Fitting a minibinder to a DUF1440 domain-containing protein

A surface of aliphatic and aromatic side chains offers few charges or hydrogen-bonding groups by which to orient a partner. This is the problem posed by a largely helical site on a DUF1440 domain-containing protein, here the target of a 65-residue minibinder. All structures and outcomes described are computed predictions and may not reflect real binding.

Target sequence: MTKKTSIIKIAAAGAAAGVVSGFVKLGWEALLPPRTPERDATNPPQATLEKMGMSKEQSHATYTYSNHEIPWMSLVVHFTFSSTFGAMYAVAGHYVPLFKLGRGVFWGLGVWAGAHLLGMPAMGVVPSVKEQPAEEHISEAAGHAVWNWVNDAVTDELLNRKK

Starting binder sequence: QKFTVRDFFEIFDYIYKNAKSEDEFRDGVGKLVLQFFTYQIFAQIFGEKEGYELAKFLADNLLPY

Predicted structure:
């Protein structure tokens, strides 16, 4: 047996790396506005939950910590997405090394294109591609590239920590 | 402690000038990117000092360099 690392360990490493890269993605988004007023009023995770039948009050739910309103429902969706795709990338790249091309950047751009150019506009979660400013598209694409590049680096460290 | 865009580029320049191999450059930049962007959100949540320390802790323990 030439490989001892189980799929479960690989997926777990990818999921953990996805939590870390999820923070990086949030940091990117905090640093690199602008955002449309529609997006700031109801973000894509919240809009998705509302399309699925959740009330606006539920999707916009916050947790108050020391007088700060934390949008915990949106964060749950964000980190679920980030950790799930981190696990998927780690498993896919482990068995098909071509997917790790560009150290994860191309996978990140693929996720951006699939979600932001196709899926979310088709679901009505965001405006059509033509209705969004070009700088938002550029920032989102670059953010996904950075997001998955970090995911790749952390996944590799977690799986090879005993070097 | 604050971690500004100016600080990011100063550290990048240091890494560029002092890396001894392509691998060392990429690892250094990876650590910088992780630390800088996690700082942006951690500082908002925990305050600048604690956010800086947490971002540094993650970068120091999750990436080589």
């Amino acid at each position: 047996m030439t490989k001892k690392t189980s799929i479960i360990k690989i997926a777990a490493a990818g999921a953990a790396a996805g939590v870390v890269s999820g923070f990086v993605k949030l940091g990117w988004e905090a640093l690199l506005p602008p955002r449309t007023p529609e997006r700031d009023a109801t973000n894509p995770p919240q809009a998705t939950l509302e399309k699925m039948g959740m009330s606006k009050e539920q999707s916009h739910a916050t947790y108050t910590y020391s007088n700060h309103e934390i949008p915990w429902m949106s964060l749950v969706v964000h980190f679920t997405f980030s950790s799930t795709f981190g696990a998927m990338y780690a498993v896919a790249g482990h068995y098909v090394p071509l997917f790790k091309l560009g150290r994860g950047v191309f996978w990140g751009l693929g996720v951006w294109a699939g979600a932001h150019l196709l899926g979310m506009p088709a679901m009505g979660v965001v405006p059509s591609v033509k209705e969004q400013p070009a700088e938002e598209h550029i920032s989102e694409a670059a953010g996904h590239a950075v997001w998955n590049w970090v995911n790749d680096a952390v996944t590799d460290e977690l799986l090879n920590r005993k070097k | 402690q604050k971690f500004t865009v100016r600080d990011f580029f100063e550290i990048f320049d240091y890494i560029y000038k002092n890396a001894k191999s392509e691998d060392e450059f990429r690892d250094g930049v990876g650590k910088l990117v992780l630390q800088f962007f996690t700082y942006q959100i951690f500082a908002q949540i925990f305050g600048e000092k604690e956010g800086y320390e947490l971002a540094k802790f993650l970068a120091d323990n999750l990436l080589p360099y």

Each trial alters the parent, the best design so far, and is judged against it. The first puts isoleucine in place of Phe37, which lies in the binder's second helix against the target's Val24 and Trp28. If this substitution is introduced, binding is predicted to weaken greatly. No reliable bound arrangement emerges. Isoleucine is still hydrophobic, so the loss may reflect the shape and reach of the missing ring.

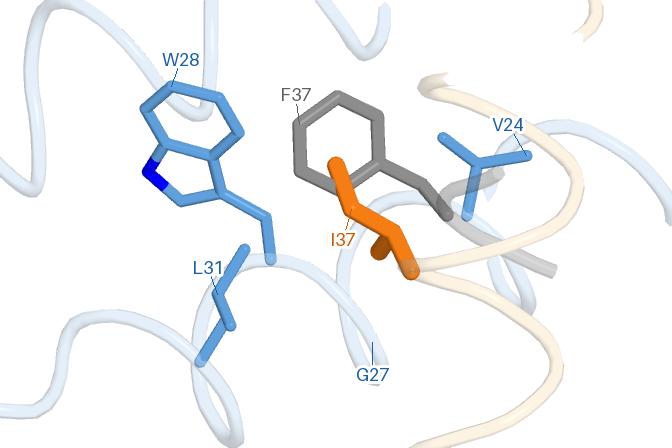
Isoleucine (orange) in place of binder Phe37 (gray), with target Val24, Gly27, Trp28 and Leu31 (blue). Here and below, any dashes link polar atoms that lie close in one sampled model; the text counts only contacts that most of the models share.

Glycine in place of Gln40 removes a second-helix side chain that rests on the target's Gly27 and Leu31. The variant shows much poorer predicted binding, and its position on the target is uncertain. Glycine probably both empties the contact and loosens the helix.

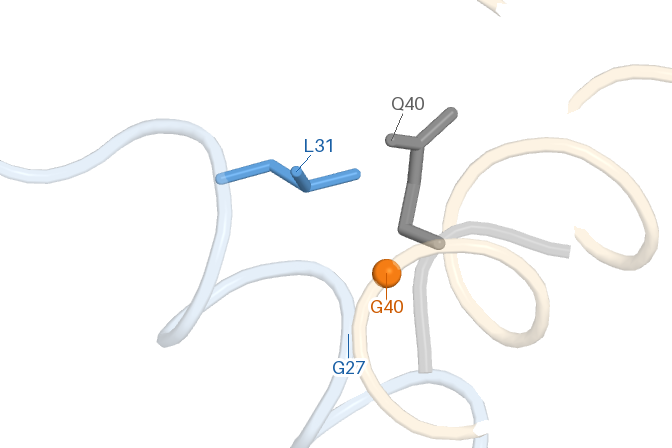
Glycine in place of binder Gln40, with target Gly27 and Leu31.

Alanine in place of Thr38 trims a residue of the same helix that only grazes the target's Val20, Phe23 and Val24. Predicted affinity stands below that of the parent. The new contacts cannot be assigned, but threonine may fill more useful space than its light touch suggests.

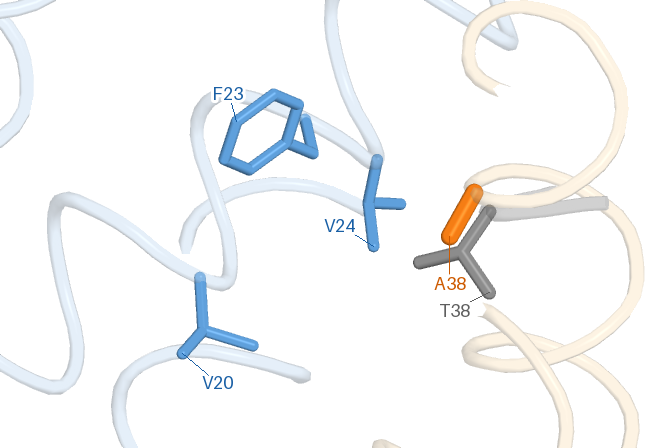
Alanine in place of binder Thr38, with target Val20, Phe23 and Val24.

The next trial combines tryptophan in place of Phe37, against the target's Val24 and Trp28, with tyrosine in place of Gln44, which brushes the target's Ala30 from farther along the helix. With both introduced, binding is expected to weaken sharply. The complex is poorly defined, and this trial cannot divide the loss between them.

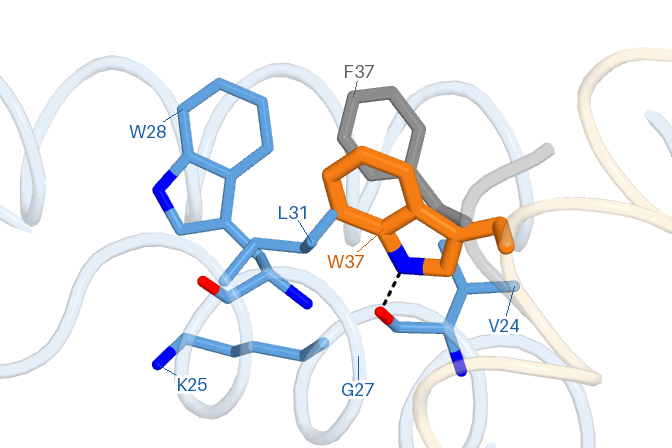
Tryptophan in place of binder Phe37, with target Val24, Lys25, Gly27, Trp28 and Leu31.

Tryptophans in place of Phe36 and Phe42 enlarge second-helix rings that meet the target's Leu31 and Phe23, respectively. The variant shows far poorer modelled binding and has no dependable placement. Either larger ring might be hard to accommodate.

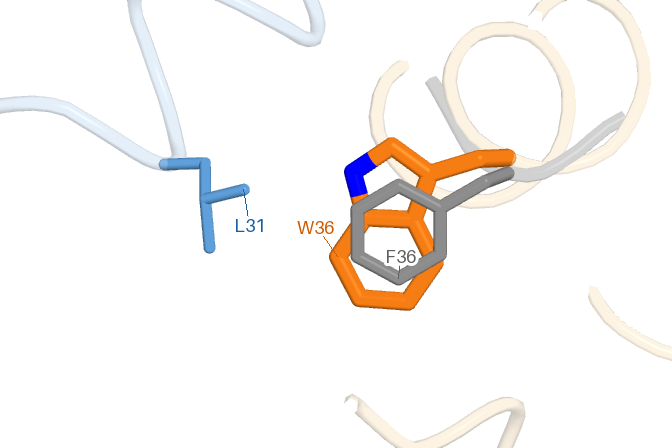
Tryptophan in place of binder Phe36, overlaid on the parent's pose, with target Leu31.

Tryptophan in place of Phe42 is then tried alone, again at the contact with the target's Phe23. Computed affinity falls below the parent's. The geometry remains uncertain, though an indole may fit less well here than a phenyl ring. The preceding pair fares worse, which suggests that tryptophan at binder position 36 adds a cost of its own.

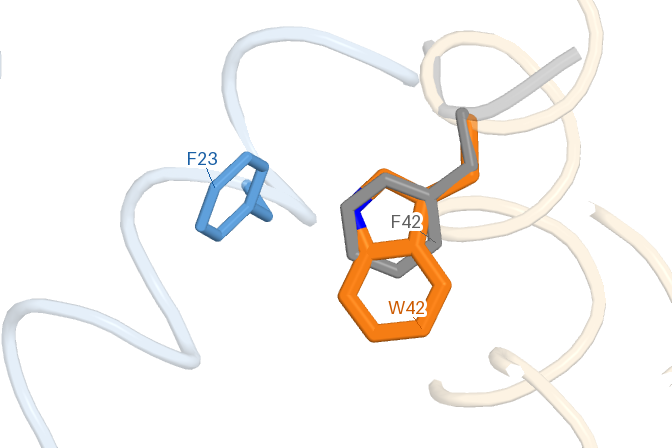
Tryptophan in place of binder Phe42, with target Phe23.

Another trial puts tryptophans in place of Val33, which lies against the target's Trp149, and Phe37, one turn away against the target's Val24 and Trp28. If both are introduced, predicted binding weakens greatly. No trustworthy contacts can be read, and the effect at binder position 33 is not isolated.

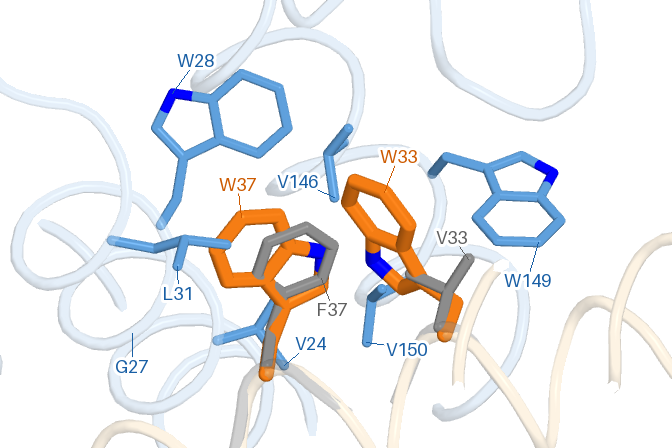
Tryptophans in place of binder Val33 and Phe37, overlaid on the parent's pose, with target residues including Val24, Trp28, Trp149 and Val150.

Tryptophan in place of Phe37, by itself, changes only the ring facing the target's Val24 and Trp28. This variant shows much poorer predicted binding, with no well-defined complex. The substitution thus suffices for a large loss, leaving its earlier partners unjudged. Since isoleucine also fares badly, the site seems to select for shape beyond hydrophobic or aromatic character.

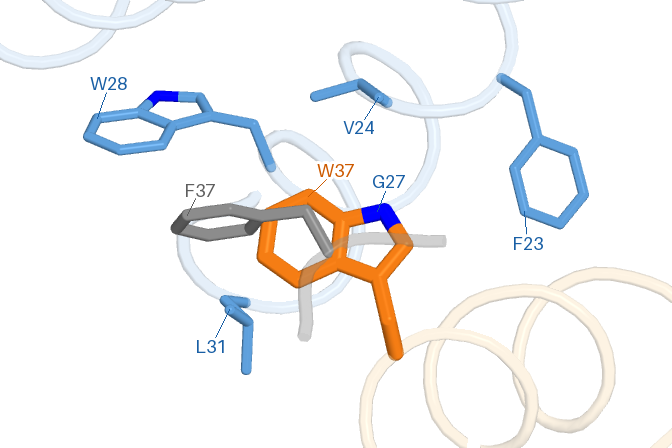
Tryptophan in place of binder Phe37, with target Phe23, Val24, Gly27, Trp28 and Leu31.

Tryptophan in place of Phe37 is next paired with tryptophan in place of Gly30, a second-helix residue just within reach of the target's Trp149. Modelled affinity stands far below that of the parent. The binding mode is again unresolved, and bulk at binder position 30 evidently does not offset the change at 37.

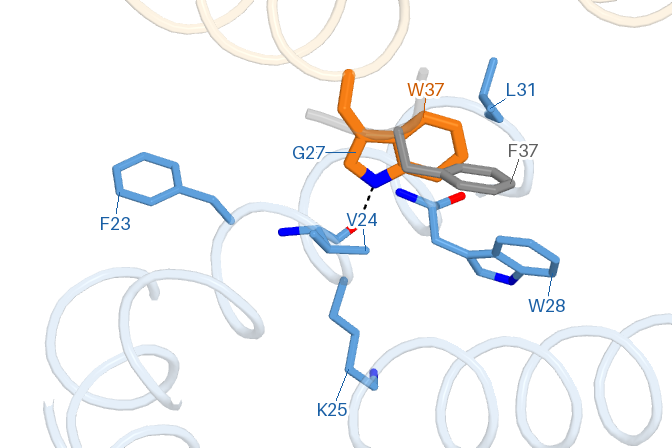
Tryptophan in place of binder Phe37, with target Phe23, Val24, Lys25, Gly27, Trp28 and Leu31.

Phenylalanine in place of Ile41 alters a second-helix residue seated on the target's Phe23 and Leu26. With this substitution, binding is predicted to improve. The ring keeps the same partners, and probably covers them more fully while offering the target's Phe23 an aromatic neighbour. This variant becomes the parent.

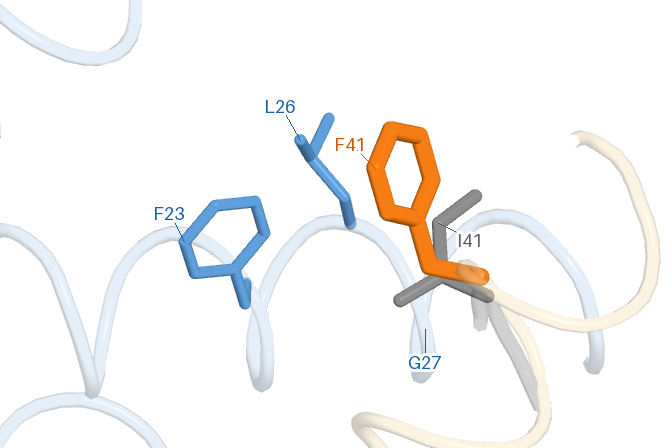
Phenylalanine in place of binder Ile41, with target Phe23, Leu26 and Gly27.

Serine in place of Gln44 shortens a residue that, in this parent, makes a backbone hydrogen bond to the target's His68. The variant shows poorer computed binding. The hydrogen bond persists, so the contacts do not explain the loss, although serine's lower helix propensity could contribute.

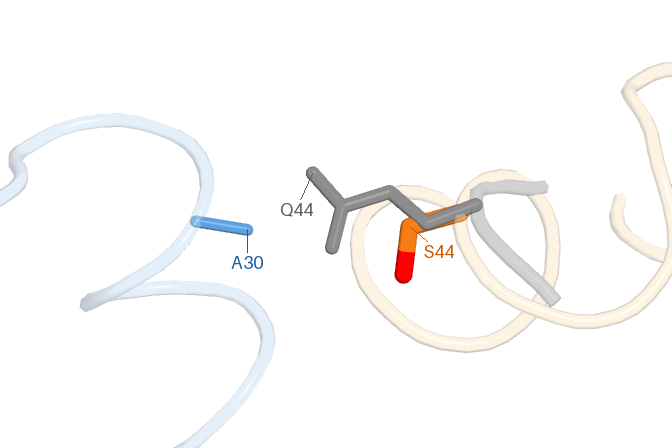
Serine in place of binder Gln44, with target Ala30.

Glutamine in place of Phe37 puts an amide where the ring meets the target's Val24 and Trp28. Expected affinity lies far below the parent's, and the binder cannot be placed with confidence. A flexible polar group, costly to strip of water, is probably a poor match for this nonpolar patch.

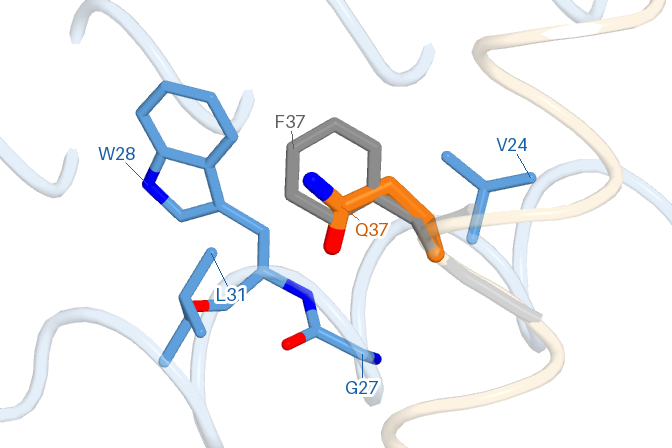
Glutamine in place of binder Phe37, with target Val24, Gly27, Trp28 and Leu31.

Alanine in place of Leu62 shortens a side chain of the binder's third helix that leans on the target's Val20. If it is introduced, modelled binding improves. Ala62 meets the target's Val154, and the binder's Leu34 gains contact with the target's Val20 and Val150, while the binder's Thr38 loses its packing against the target's Phe23 and Val24. The smaller residue may let the helices settle differently on the site. Alanine is carried forward alongside Phe41.

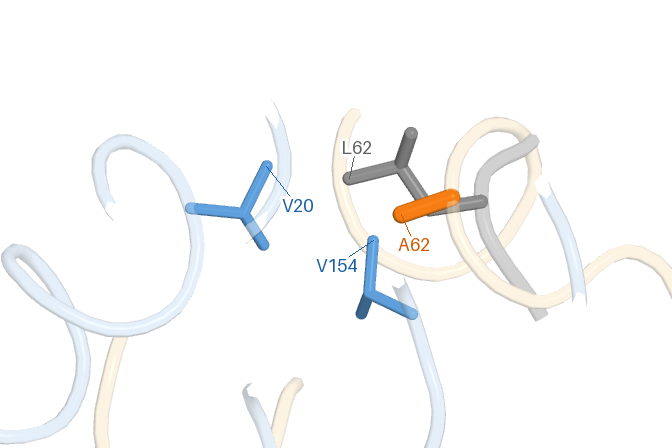
Alanine in place of binder Leu62, with target Val20 and Val154.

Tyrosine in place of Leu63 changes the adjacent loop residue, which covers the target's Ala153 and Val154. The variant shows much poorer predicted binding, and no reliable interface is obtained. A long, rigid phenol may not fit where leucine lies close against the target helix.

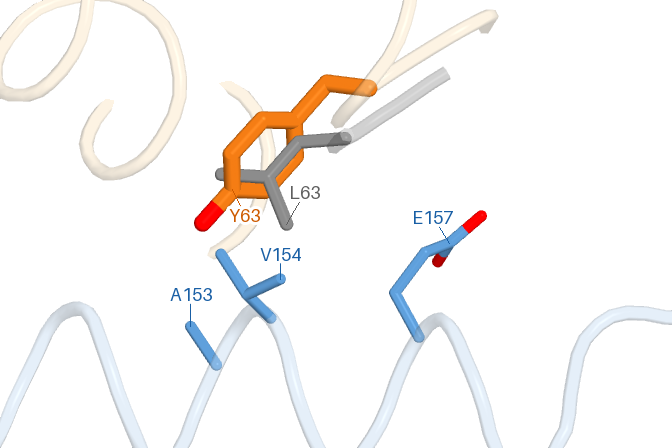
Tyrosine in place of binder Leu63, with target Ala153, Val154 and Glu157.

Arginine in place of Asp27 and glutamine in place of Gly30 enter the second helix together. The aspartate has no persistent target contact, and the glycine only skims the target's Trp149. Computed affinity stands above that of the parent. Gln30 lies against the target's Trp149 and Ala153 and hydrogen bonds to that tryptophan's backbone, whereas Arg27 merely brushes the target's Lys163. Elsewhere, binder Arg26 gains contact with target Trp149, binder Val33 shifts from that ring to target Val150, and binder Leu34 reaches target Val24. The glutamine contacts offer a plausible explanation, but neither substitution is tested alone. Both pass into the new parent.

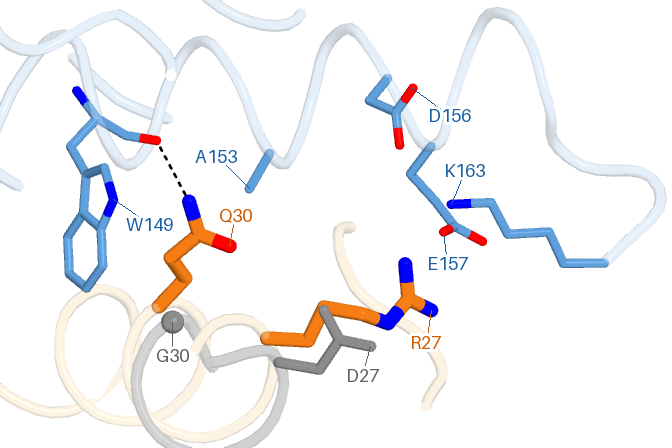
Glutamine in place of binder Gly30 and arginine in place of binder Asp27, with target Trp149, Ala153, Asp156, Glu157 and Lys163.

Tyrosine in place of Thr38 enlarges a residue that now rests on the target's Phe23. With tyrosine introduced, binding is expected to weaken greatly. The new side chain lies against the target's Val20, Phe23 and Val24 and hydrogen bonds to the Val20 backbone, and binder Phe37 gains target Leu31. However, the binder's Val33, Leu34 and Phe41 lose the target's Val150, Val24 and Leu75, respectively. The ring may win its local contacts by wedging the surrounding surfaces apart.

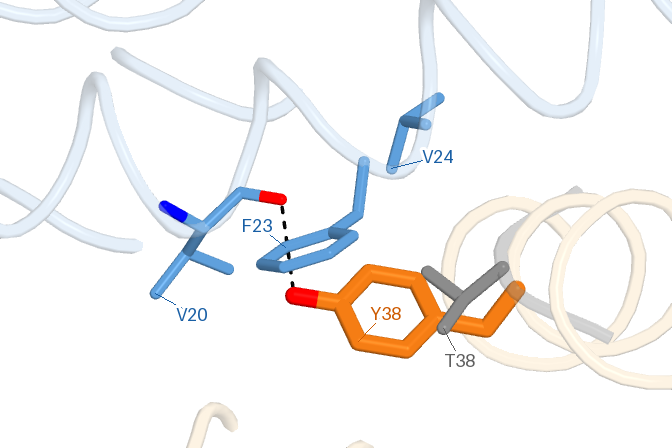
Tyrosine in place of binder Thr38, with target Val20, Phe23 and Val24.

The best design overall carries Arg27, Gln30, Phe41 and Ala62. It is predicted to bind far better than the start, with a confidently modelled interface.

Final binder sequence: QKFTVRDFFEIFDYIYKNAKSEDEFRRGVQKLVLQFFTYQFFAQIFGEKEGYELAKFLADNALPY

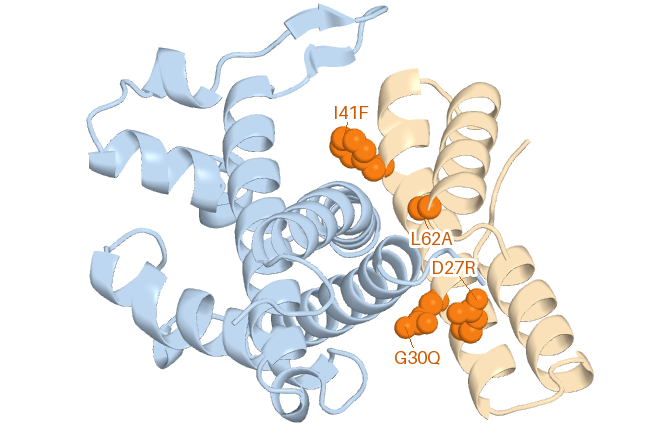
The final complex, with the target pale blue, the binder pale orange and side chains that differ from the start as orange spheres.

For this target, the predictions favor a closely fitted, mostly nonpolar face built on the binder's second helix. They favor phenylalanine at binder position 37, over the target's Val24, Gly27 and Trp28, and at 41 and 42, around the target's Phe23. The binder's Phe36 and Gln40 cover the target's Leu31, and its aliphatic residues at 29, 33 and 34 span the target's Trp149, Val150 and Val20. Threonine is preferred at binder position 38, glutamine at 44, alanine at 62 and leucine at 63, while Gln30, in company with Arg27, adds a hydrogen bond to the target backbone.

The predictions disfavor isoleucine, glutamine or tryptophan at binder position 37, larger rings at 38, 42, 63 and probably 36, and shortened side chains at 38, 40 and 44. They reward a size suited to each position, and count against a side chain that gains contacts at the expense of its neighbours' packing.